The target is an antibiotic biosynthesis monooxygenase from Streptomyces.

Target sequence: MLAIRIHTERGESFERPALGFLSELVARIGADGDHFVIVERLTADPDEYIQVWHDEGEDYQLEHRAGSADRHFRTCLPAAAEVAAFMARWARGEKDWDSGAPWERLDFPPEPADAPALDPQGS

Starting nanobody, numbered sequentially along the chain: QLQLVESGGGLVQAGGSMRLSCAASGFTGNYPIGWHRQAPGKQRELVAKILLSRTDYDDSVKGRFTISRDNTKNTVYLQMNSLKVEDTAVYYCAAAAGYRPRTFDYWGQGTQVTVSS

Predicted complex (target, then binder):
């Protein structure tokens, strides 16, 4: 059993699913209201996930975040089976799960600074 | 090249209306875009977000604010009605790479909205 949670655009959530079920969801997506699948680890790290977007008739856009915004990667793949294989290897925590695809790292600029907090008197 | 540029802020009387625009160059409809706001000395809070036709709102603005997207112009709008003094803030447009975002990854510079009594 894998310590993962799956979310879909339909609002579905599945905890500790079998990997075969993940493959079924990836093969299902592409129609209106059902474009994406997100897989998260059940750890406390909200910045560790793998997700896929599919519009029917187009390539799959596969992305993963590896612990921080500066470690966010994307690739495009033509087939559901290939996507499902990458996502399954990721879910199992395989060391080289991402080899064999041309991943591109996405750059995110720093977010704007918060409005300044008032400094206490005598700073 | 990804860019977010806000416009439409300014001064408005309480009870009035204002429309903010976010020009989202290089973004497609498959990334969430959200409006956030930050009043002086307060934490930045998500006000509304949109992904395709799905929208979500903070309880404080439900029924008063409407987020919408025009994909032909690559622009997201925030229509703000029945404005209150407590809506005074810098409003930021942001985009997330995650489809159920806990964080937003690209940010605009912000636009000031001031609601006078």
């Amino acid at each position: 059993m894998l310590a993962i949670r799956i979310h879909t655009e339909r609002g579905e959530s599945f905890e500790r699913p079998a990997l075969g079920f993940l493959s079924e969801l990836v093969a299902r997506i592409g129609a209106d209201g059902d474009h994406f699948v997100i897989v998260e680890r059940l750890t406390a790290d909200p910045d560790e996930y793998i997700q896929v977007w599919h519009d029917e008739g187009e390539d799959y856009q596969l992305e993963h975040r590896a612990g921080s915004a500066d470690r966010h990667f994307r690739t495009c793949l033509p087939a559901a089976a290939e996507v499902a294989a990458f996502m399954a290897r990721w879910a199992r925590g395989e060391k080289d799960w991402d080899s064999g695809a041309p991943w591109e790292r996405l750059d995110f600029p720093p977010e704007p600074a918060d409005a300044p907090a008032l400094d206490p008197q005598g700073s | 090249q990804l860019q977010l540029v806000e416009s439409g802020g300014g001064l408005v009387q309480a009870g009035g209306s204002m429309r903010l625009s976010c020009a989202a160059s290089g973004f497609t409809g498959n990334y969430p875009i959200g409006w956030h706001r930050q009043a002086p000395g307060k934490q930045r809070e998500l006000v509304a977000k949109i992904l395709l036709s799905r929208t979500d709102y903070d309880d404080s603005v439900k029924g008063r604010f409407t987020i919408s997207r025009d994909n032909t112009k690559n622009t997201v709008y925030l229509q703000m009605n029945s404005l209150k003094v407590e809506d005074t803030a810098v409003y930021y447009c942001a985009a997330a790479a995650g489809y159920r975002p806990r964080t937003f990854d690209y940010w605009g510079q912000g636009t000031q909205v001031t609601v006078s009594s």

All structures and binding effects here are computed predictions that only experiments could confirm.

## Mutant 1

A96D, G98S and R100Y all fall in the binder's CDR3 loop. A96 has no steady partner, G98 grazes target Y49 and Q51, and R100 contacts target H7 and I38 and salt-bridges to E40.

For these substitutions, the predicted binding verdict is unfavorable. The pose shifts, and S98 engages target Y49. Y100 still lies against target H7 and I38 but loses the salt bridge, a possible cost in this setting.

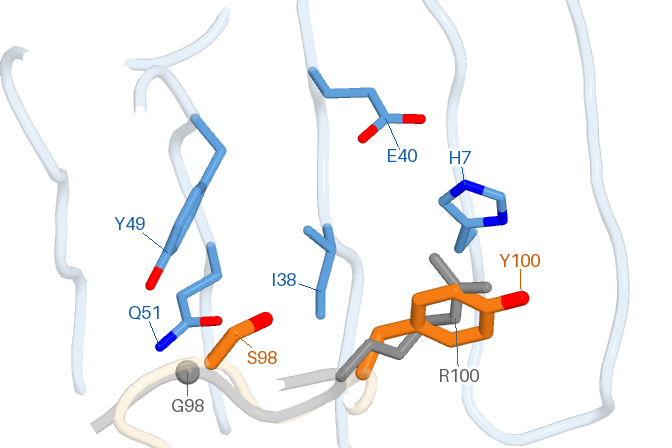
R100Y and G98S near target H7, I38, E40 and Y49, with old side chains gray, new ones orange and target residues blue. The close-ups each come from a single predicted structure, whose polar contacts are dashed; the description keeps to bonds found in a majority of the models.

## Mutant 2

N30L, R54N and A97L span all three binding loops. N30 rests on target W53, R54 hydrogen-bonds to the target's E9 backbone, and A97 contacts target Q51, H72 and F108.

If these are introduced, binding is expected to weaken sharply. No reliable pose emerges, so contacts cannot identify the cause.

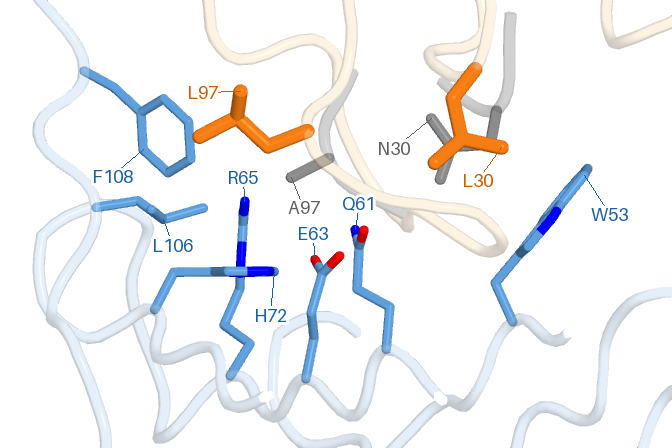
A97L and N30L, overlaid on the baseline pose, near target W53, H72 and F108.

## Mutant 3

Y99L, D105Y and Y106K alter CDR3. Y99 sits among target F36, I38, Q51 and W53, D105 pairs with target R65, and Y106 covers target F108 and P109.

The modelled interaction suffers greatly. In a different pose, L99 loses target W53 and the hydrogen bond to Q51, Y105 lacks the salt bridge, and K106 finds no steady partner. Any of these losses could matter.

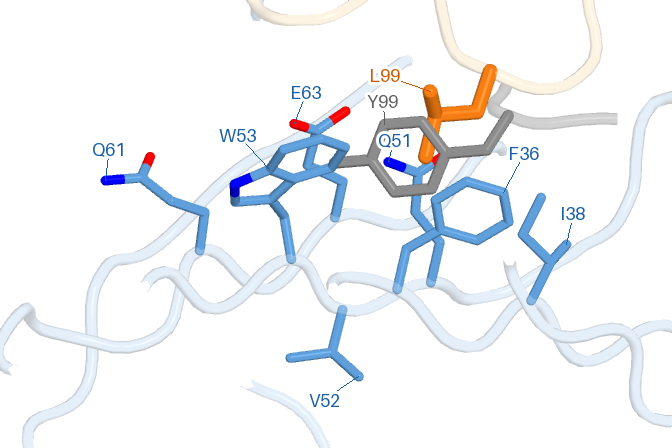
Y99L near target F36, I38, Q51 and W53.

## Mutant 4

Next come Y31F, F104L and D105R. In CDR1, Y31 hydrogen-bonds to target Q61, E63 and R74. In CDR3, F104 skims target E111 and D105 pairs with target R65.

The computed call is much worse, with no dependable pose. Removing the tyrosine hydroxyl and placing a positive charge near target R65 are both plausible causes.

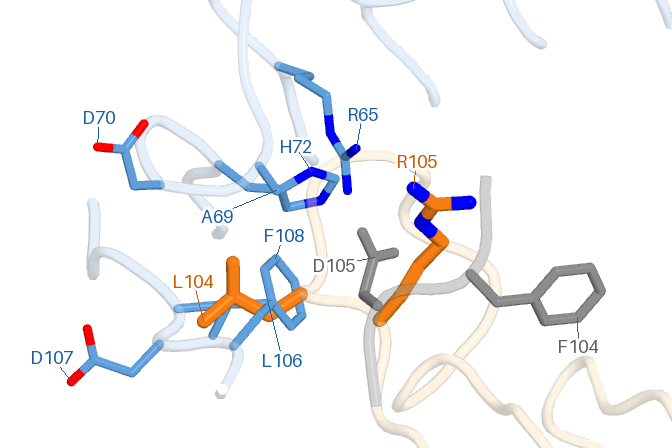
D105R and F104L, overlaid on the baseline pose, near target R65 and F108.

## Mutant 5

F104Y, D105G and Y106D replace consecutive CDR3 residues that lie along target E111, R65, F108 and P109.

The predicted verdict is strongly unfavorable, and the binder cannot be placed with confidence. Glycine cannot form the salt bridge to target R65, and aspartate probably suits the nonpolar F108 and P109 surface poorly.

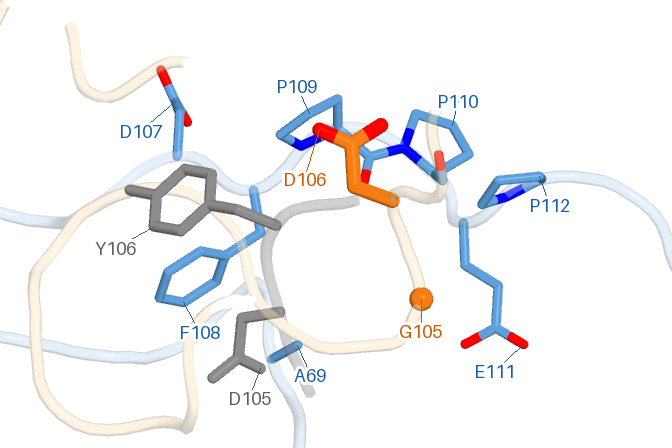
Y106D and D105G, overlaid on the baseline pose, near target F108 and P109.

## Mutant 6

This mutant combines N30A, G98S and R100T. N30 touches target W53, G98 brushes target Y49 and Q51, and R100 reaches target H7, I38 and E40.

With these in place, binding is predicted to weaken. A30 keeps its contact and S98 makes only glancing ones. T100 meets target F36 and I38 but gives up H7 and E40, perhaps a poor trade for so small a side chain.

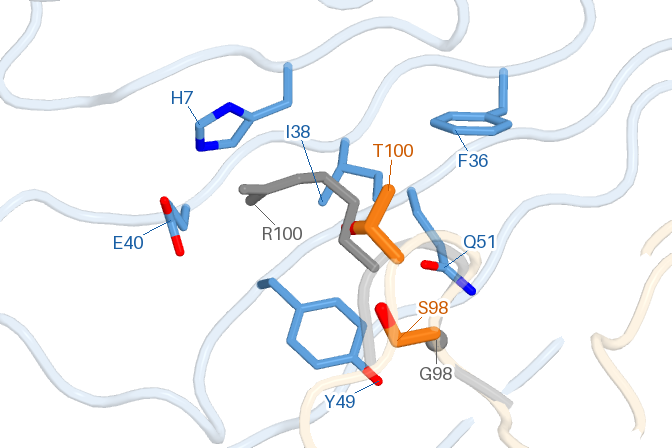
R100T and G98S near target H7, F36, I38, E40 and Y49.

## Mutant 7

The substitutions are Y31R, A97L and R102Y. Y31 hydrogen-bonds to target Q61, E63 and R74, A97 lies against target H72 and F108, and R102 pairs with target E40 beside P46.

The modelled interaction benefits, and all three enter the baseline. In a shifted pose, R31 forms a salt bridge with target E63, despite the like charge of target R74 nearby. Y102 holds target E40 through a hydrogen bond. L97 keeps alanine's partners but offers their rings more nonpolar surface. The new charge pair and fuller packing may both help. A97L also appeared in mutant 2, a reminder that a combined outcome says little about one substitution.

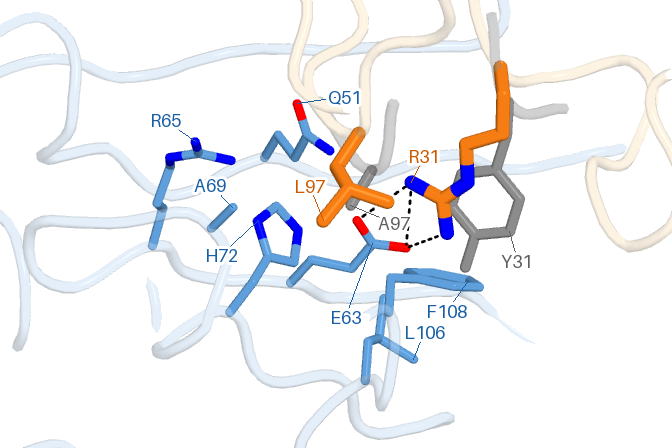
A97L and Y31R near target Q51, E63, H72 and F108.

## Mutant 8

T28S, L52M and G98S change one residue per loop. T28 has no steady partner, L52 leans on target W53, and the G98 backbone now hydrogen-bonds to target Y49.

The computed call is better, and the baseline takes all three. S28 stays free and M52 keeps target W53, while S98 retains the hydrogen bond and adds packing against target Y49. That packing may help, although G98S did not rescue mutants 1 and 6, which also replaced R100.

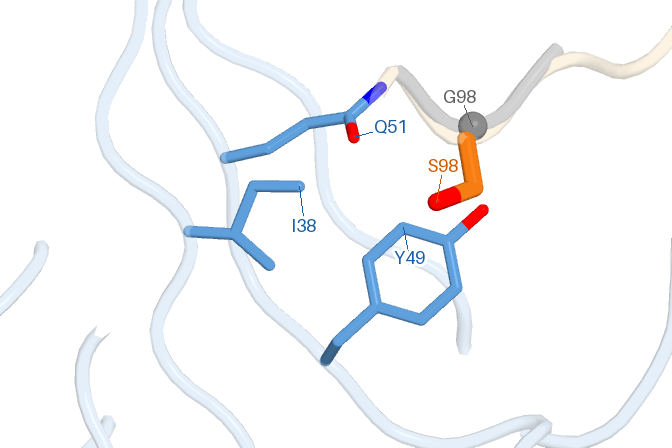
G98S near target I38, Y49 and Q51.

## Mutant 9

R31Y and M52L restore starting residues, alongside R100T. In the baseline, R31 pairs with target E63, M52 touches target W53, and R100 now rests only on target H7.

Here the predicted verdict is strongly unfavorable. The pose shifts, L52 keeps target W53, and T100 moves to target F36 and I38. Y31 hydrogen-bonds to target Q61 and E63, which may not make up for the lost salt bridge.

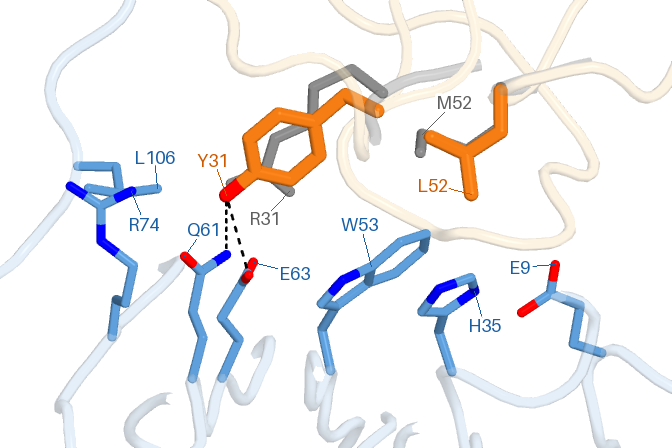
R31Y and M52L near target W53, Q61 and E63.

## Mutant 10

R31Y now comes with Y99P and R100F. R31 pairs with target E63 and R100 touches target H7. Y99 nestles against target F36, Q51 and W53, hydrogen-bonding to Q51 and E63.

If these are introduced, predicted binding weakens greatly. The pose shifts and F100 covers target H7, F36 and I38, but the salt bridge at position 31 disappears, as do the backbone hydrogen bonds to target Y49 and Q51. Proline restricts the backbone and lacks an amide hydrogen, so it plausibly disrupts this stretch of CDR3.

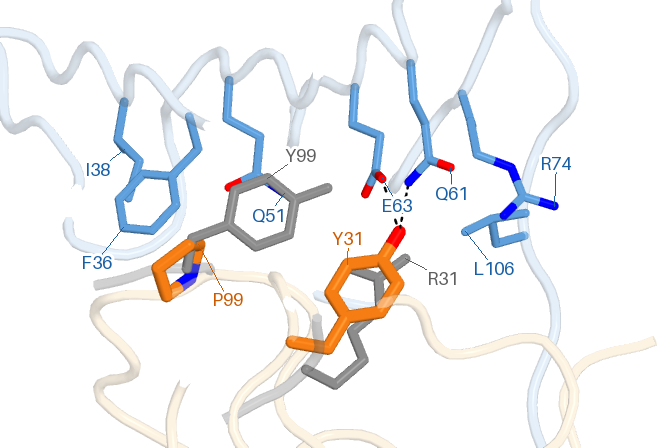
Y99P and R31Y near target F36, I38, Q51 and E63.

## Mutant 11

N30A, R31K and Y99P replace residues that contact, respectively, target W53, target E63, and the target's F36, Q51 and W53 cluster.

The modelled interaction suffers heavily. K31 preserves the salt bridge, yet the pose shifts, A30 and M52 slip from target W53, and both backbone bonds again vanish. The repeated loss casts suspicion on proline without isolating it.

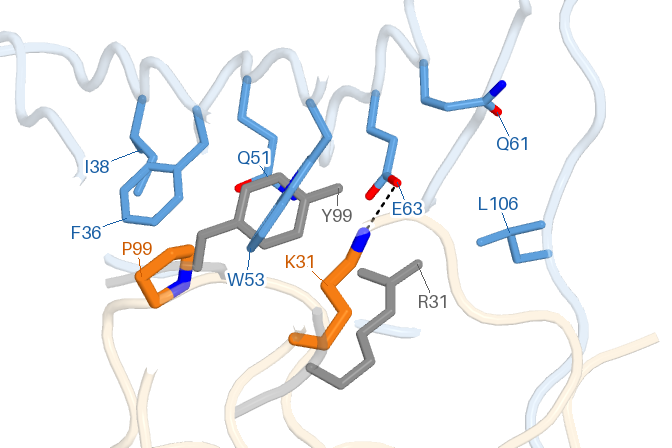
Y99P and R31K near target F36, Q51, W53 and E63.

## Mutant 12

This mutant carries M52F, Y99N and R100K. M52 and Y99 share target W53, Y99 also meets target F36 and Q51, and R100 touches target H7.

The computed call is much worse. There is no trustworthy pose to inspect, but a small polar asparagine seems unlikely to replace tyrosine's ring among aromatic neighbors.

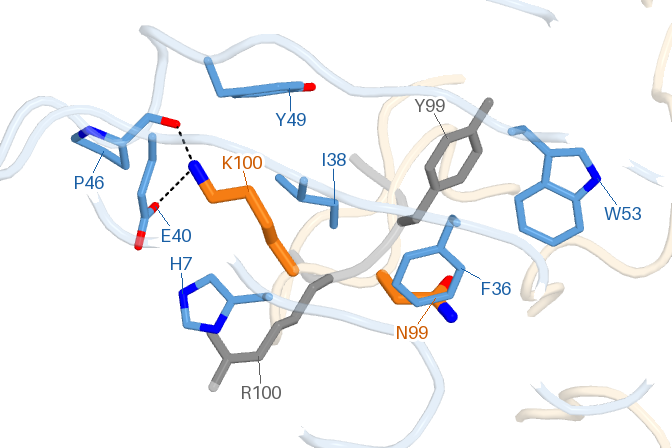
Y99N and R100K, overlaid on the baseline pose, near target H7, F36 and W53.

## Mutant 13

L97M, S98Y and Y99S rewrite the CDR3 segment whose backbone hydrogen-bonds to target Y49 and Q51.

For this trio, the predicted verdict is strongly unfavorable, and the pose is uncertain. Crowding at position 98 or losing the ring at 99 could be responsible.

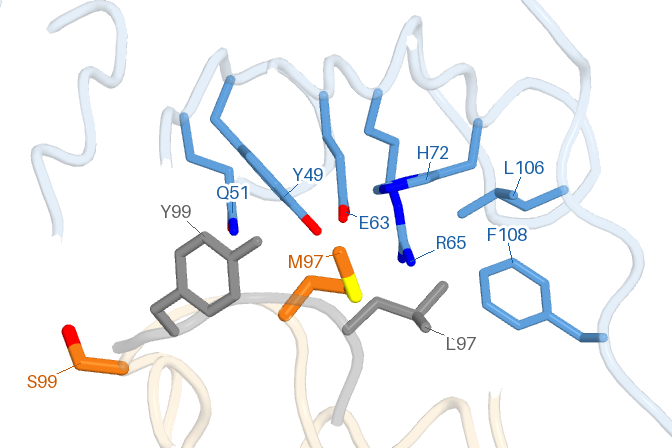
L97M and Y99S, overlaid on the baseline pose, near target Y49, Q51, H72 and F108.

## Mutant 14

The substitutions are T55P, R100I and Y106V. T55 in CDR2 has no steady partner, R100 touches target H7, and Y106 lies on target F108.

With these introduced, binding is expected to improve, and all three join the baseline. I100 spans target H7, F36 and I38, a largely nonpolar patch that probably suits its branched hydrocarbon side chain. V106 keeps target F108, and P55 remains out of contact. The pose also shifts, bringing binder Q1 and L2 against target L106, D107 and F108, so the gain may have several sources.

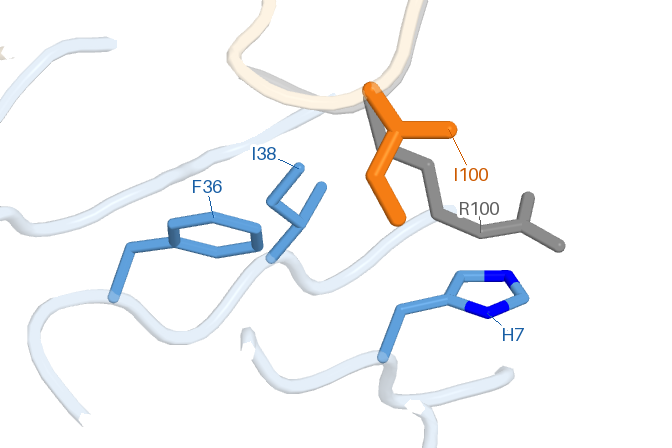
R100I near target H7, F36 and I38.

## Mutant 15

R31Q accompanies the reversions M52L and L97A. R31 pairs with target E63, M52 now contacts target E9, F36 and W53, and L97 lies against target H72 and F108.

The modelled interaction suffers badly. Neutral Q31 scarcely reaches target E63, L52 loses target W53, and A97 loses target H72. The binder's N-terminus also loosens. These losses probably add up.

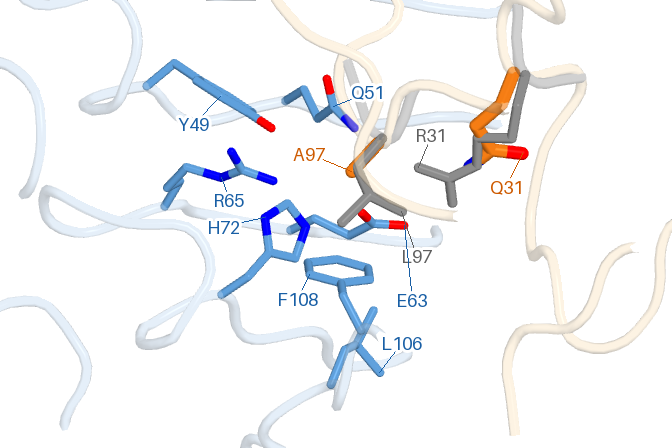
L97A and R31Q near target E63, H72 and F108.

## Mutant 16

Next are M52N, L97I and V106W. M52 sits against target E9, F36 and W53, while L97 and V106 share target F108.

The computed call is much worse. I97 keeps leucine's partners and W106 adds target P109, but N52 makes only faint contact, and binder Q1 and L2 lose packing. Asparagine may be too short and polar, and tryptophan may crowd the N-terminus.

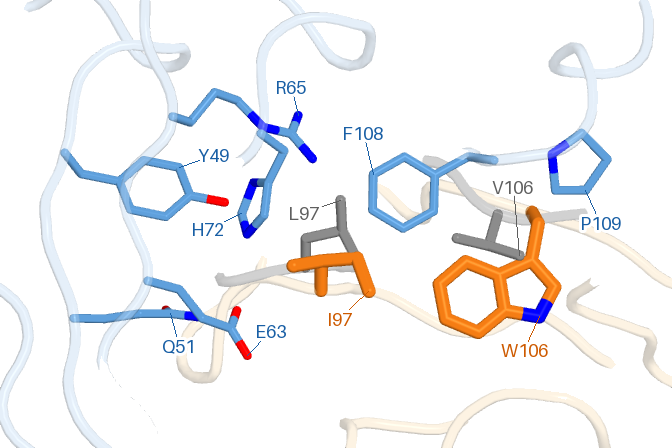
L97I and V106W near target H72, F108 and P109.

## Mutant 17

L97Y, Y99V and D105F all affect CDR3. L97 meets target H72 and F108, Y99 meets target F36, Q51 and W53, and D105 pairs with target R65.

The predicted verdict is strongly unfavorable, with no convincing pose. Extra bulk at 97, a lost ring at 99 and a lost charge at 105 are all possible reasons.

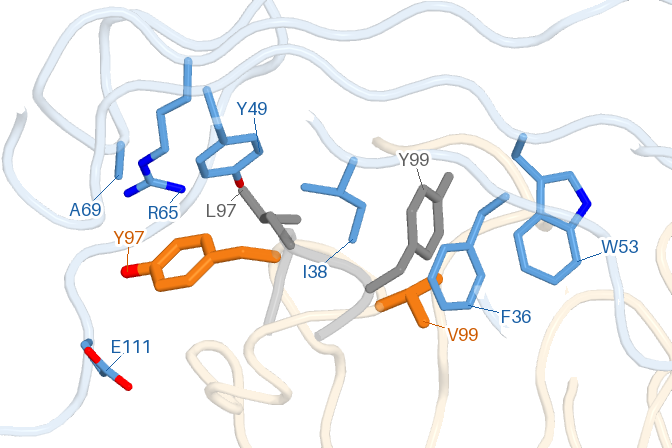
Y99V and L97Y, overlaid on the baseline pose, near target F36, Y49, W53 and R65.

## What the predictions favor

Mutant 14 is the best design overall, with a confidently modelled interface and much better predicted binding than the start. It carries T28S, Y31R, L52M, T55P, A97L, G98S, R100I, R102Y and Y106V.

Final sequence: QLQLVESGGGLVQAGGSMRLSCAASGFSGNRPIGWHRQAPGKQRELVAKILMSRPDYDDSVKGRFTISRDNTKNTVYLQMNSLKVEDTAVYYCAAALSYIPYTFDVWGQGTQVTVSS

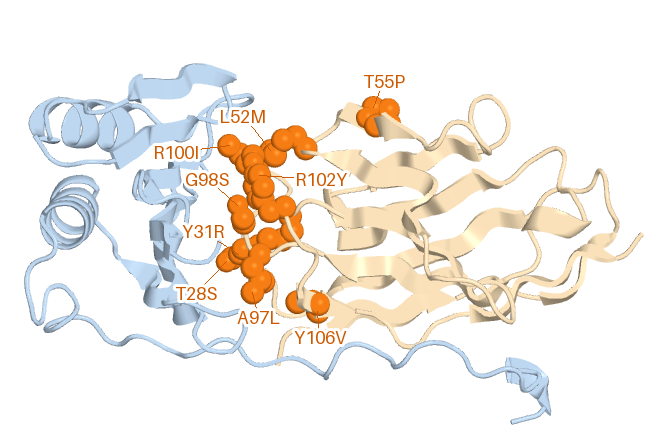
The final complex, with the target pale blue, the binder pale orange and the side chains that differ from the start as orange spheres.

Because substitutions always came in groups, preferences at single positions are inferences. The predictions favor a CDR3 whose backbone at 97 to 99 hydrogen-bonds to target Y49 and Q51. Its preferred side chains are leucine at 97 against target H72 and F108, a small serine at 98, tyrosine at 99 against target F36 and W53, and isoleucine at 100 over target H7, F36 and I38.

Around this core, they favor methionine at 52 beside target W53, a positive residue at 31 for target E63, and a negative one at 105 for target R65. A compact valine at 106 shares target F108 with the binder's N-terminus, while framework residues Q38, R44, Y92 and W107 hold the target loop from E111 to A115.

The predictions argue against replacing binder Y99 with proline or another nonaromatic residue, removing the charge from R31 or D105, or putting a short polar residue at 52. Every mutant with one of those substitutions is predicted to bind much more weakly than its baseline.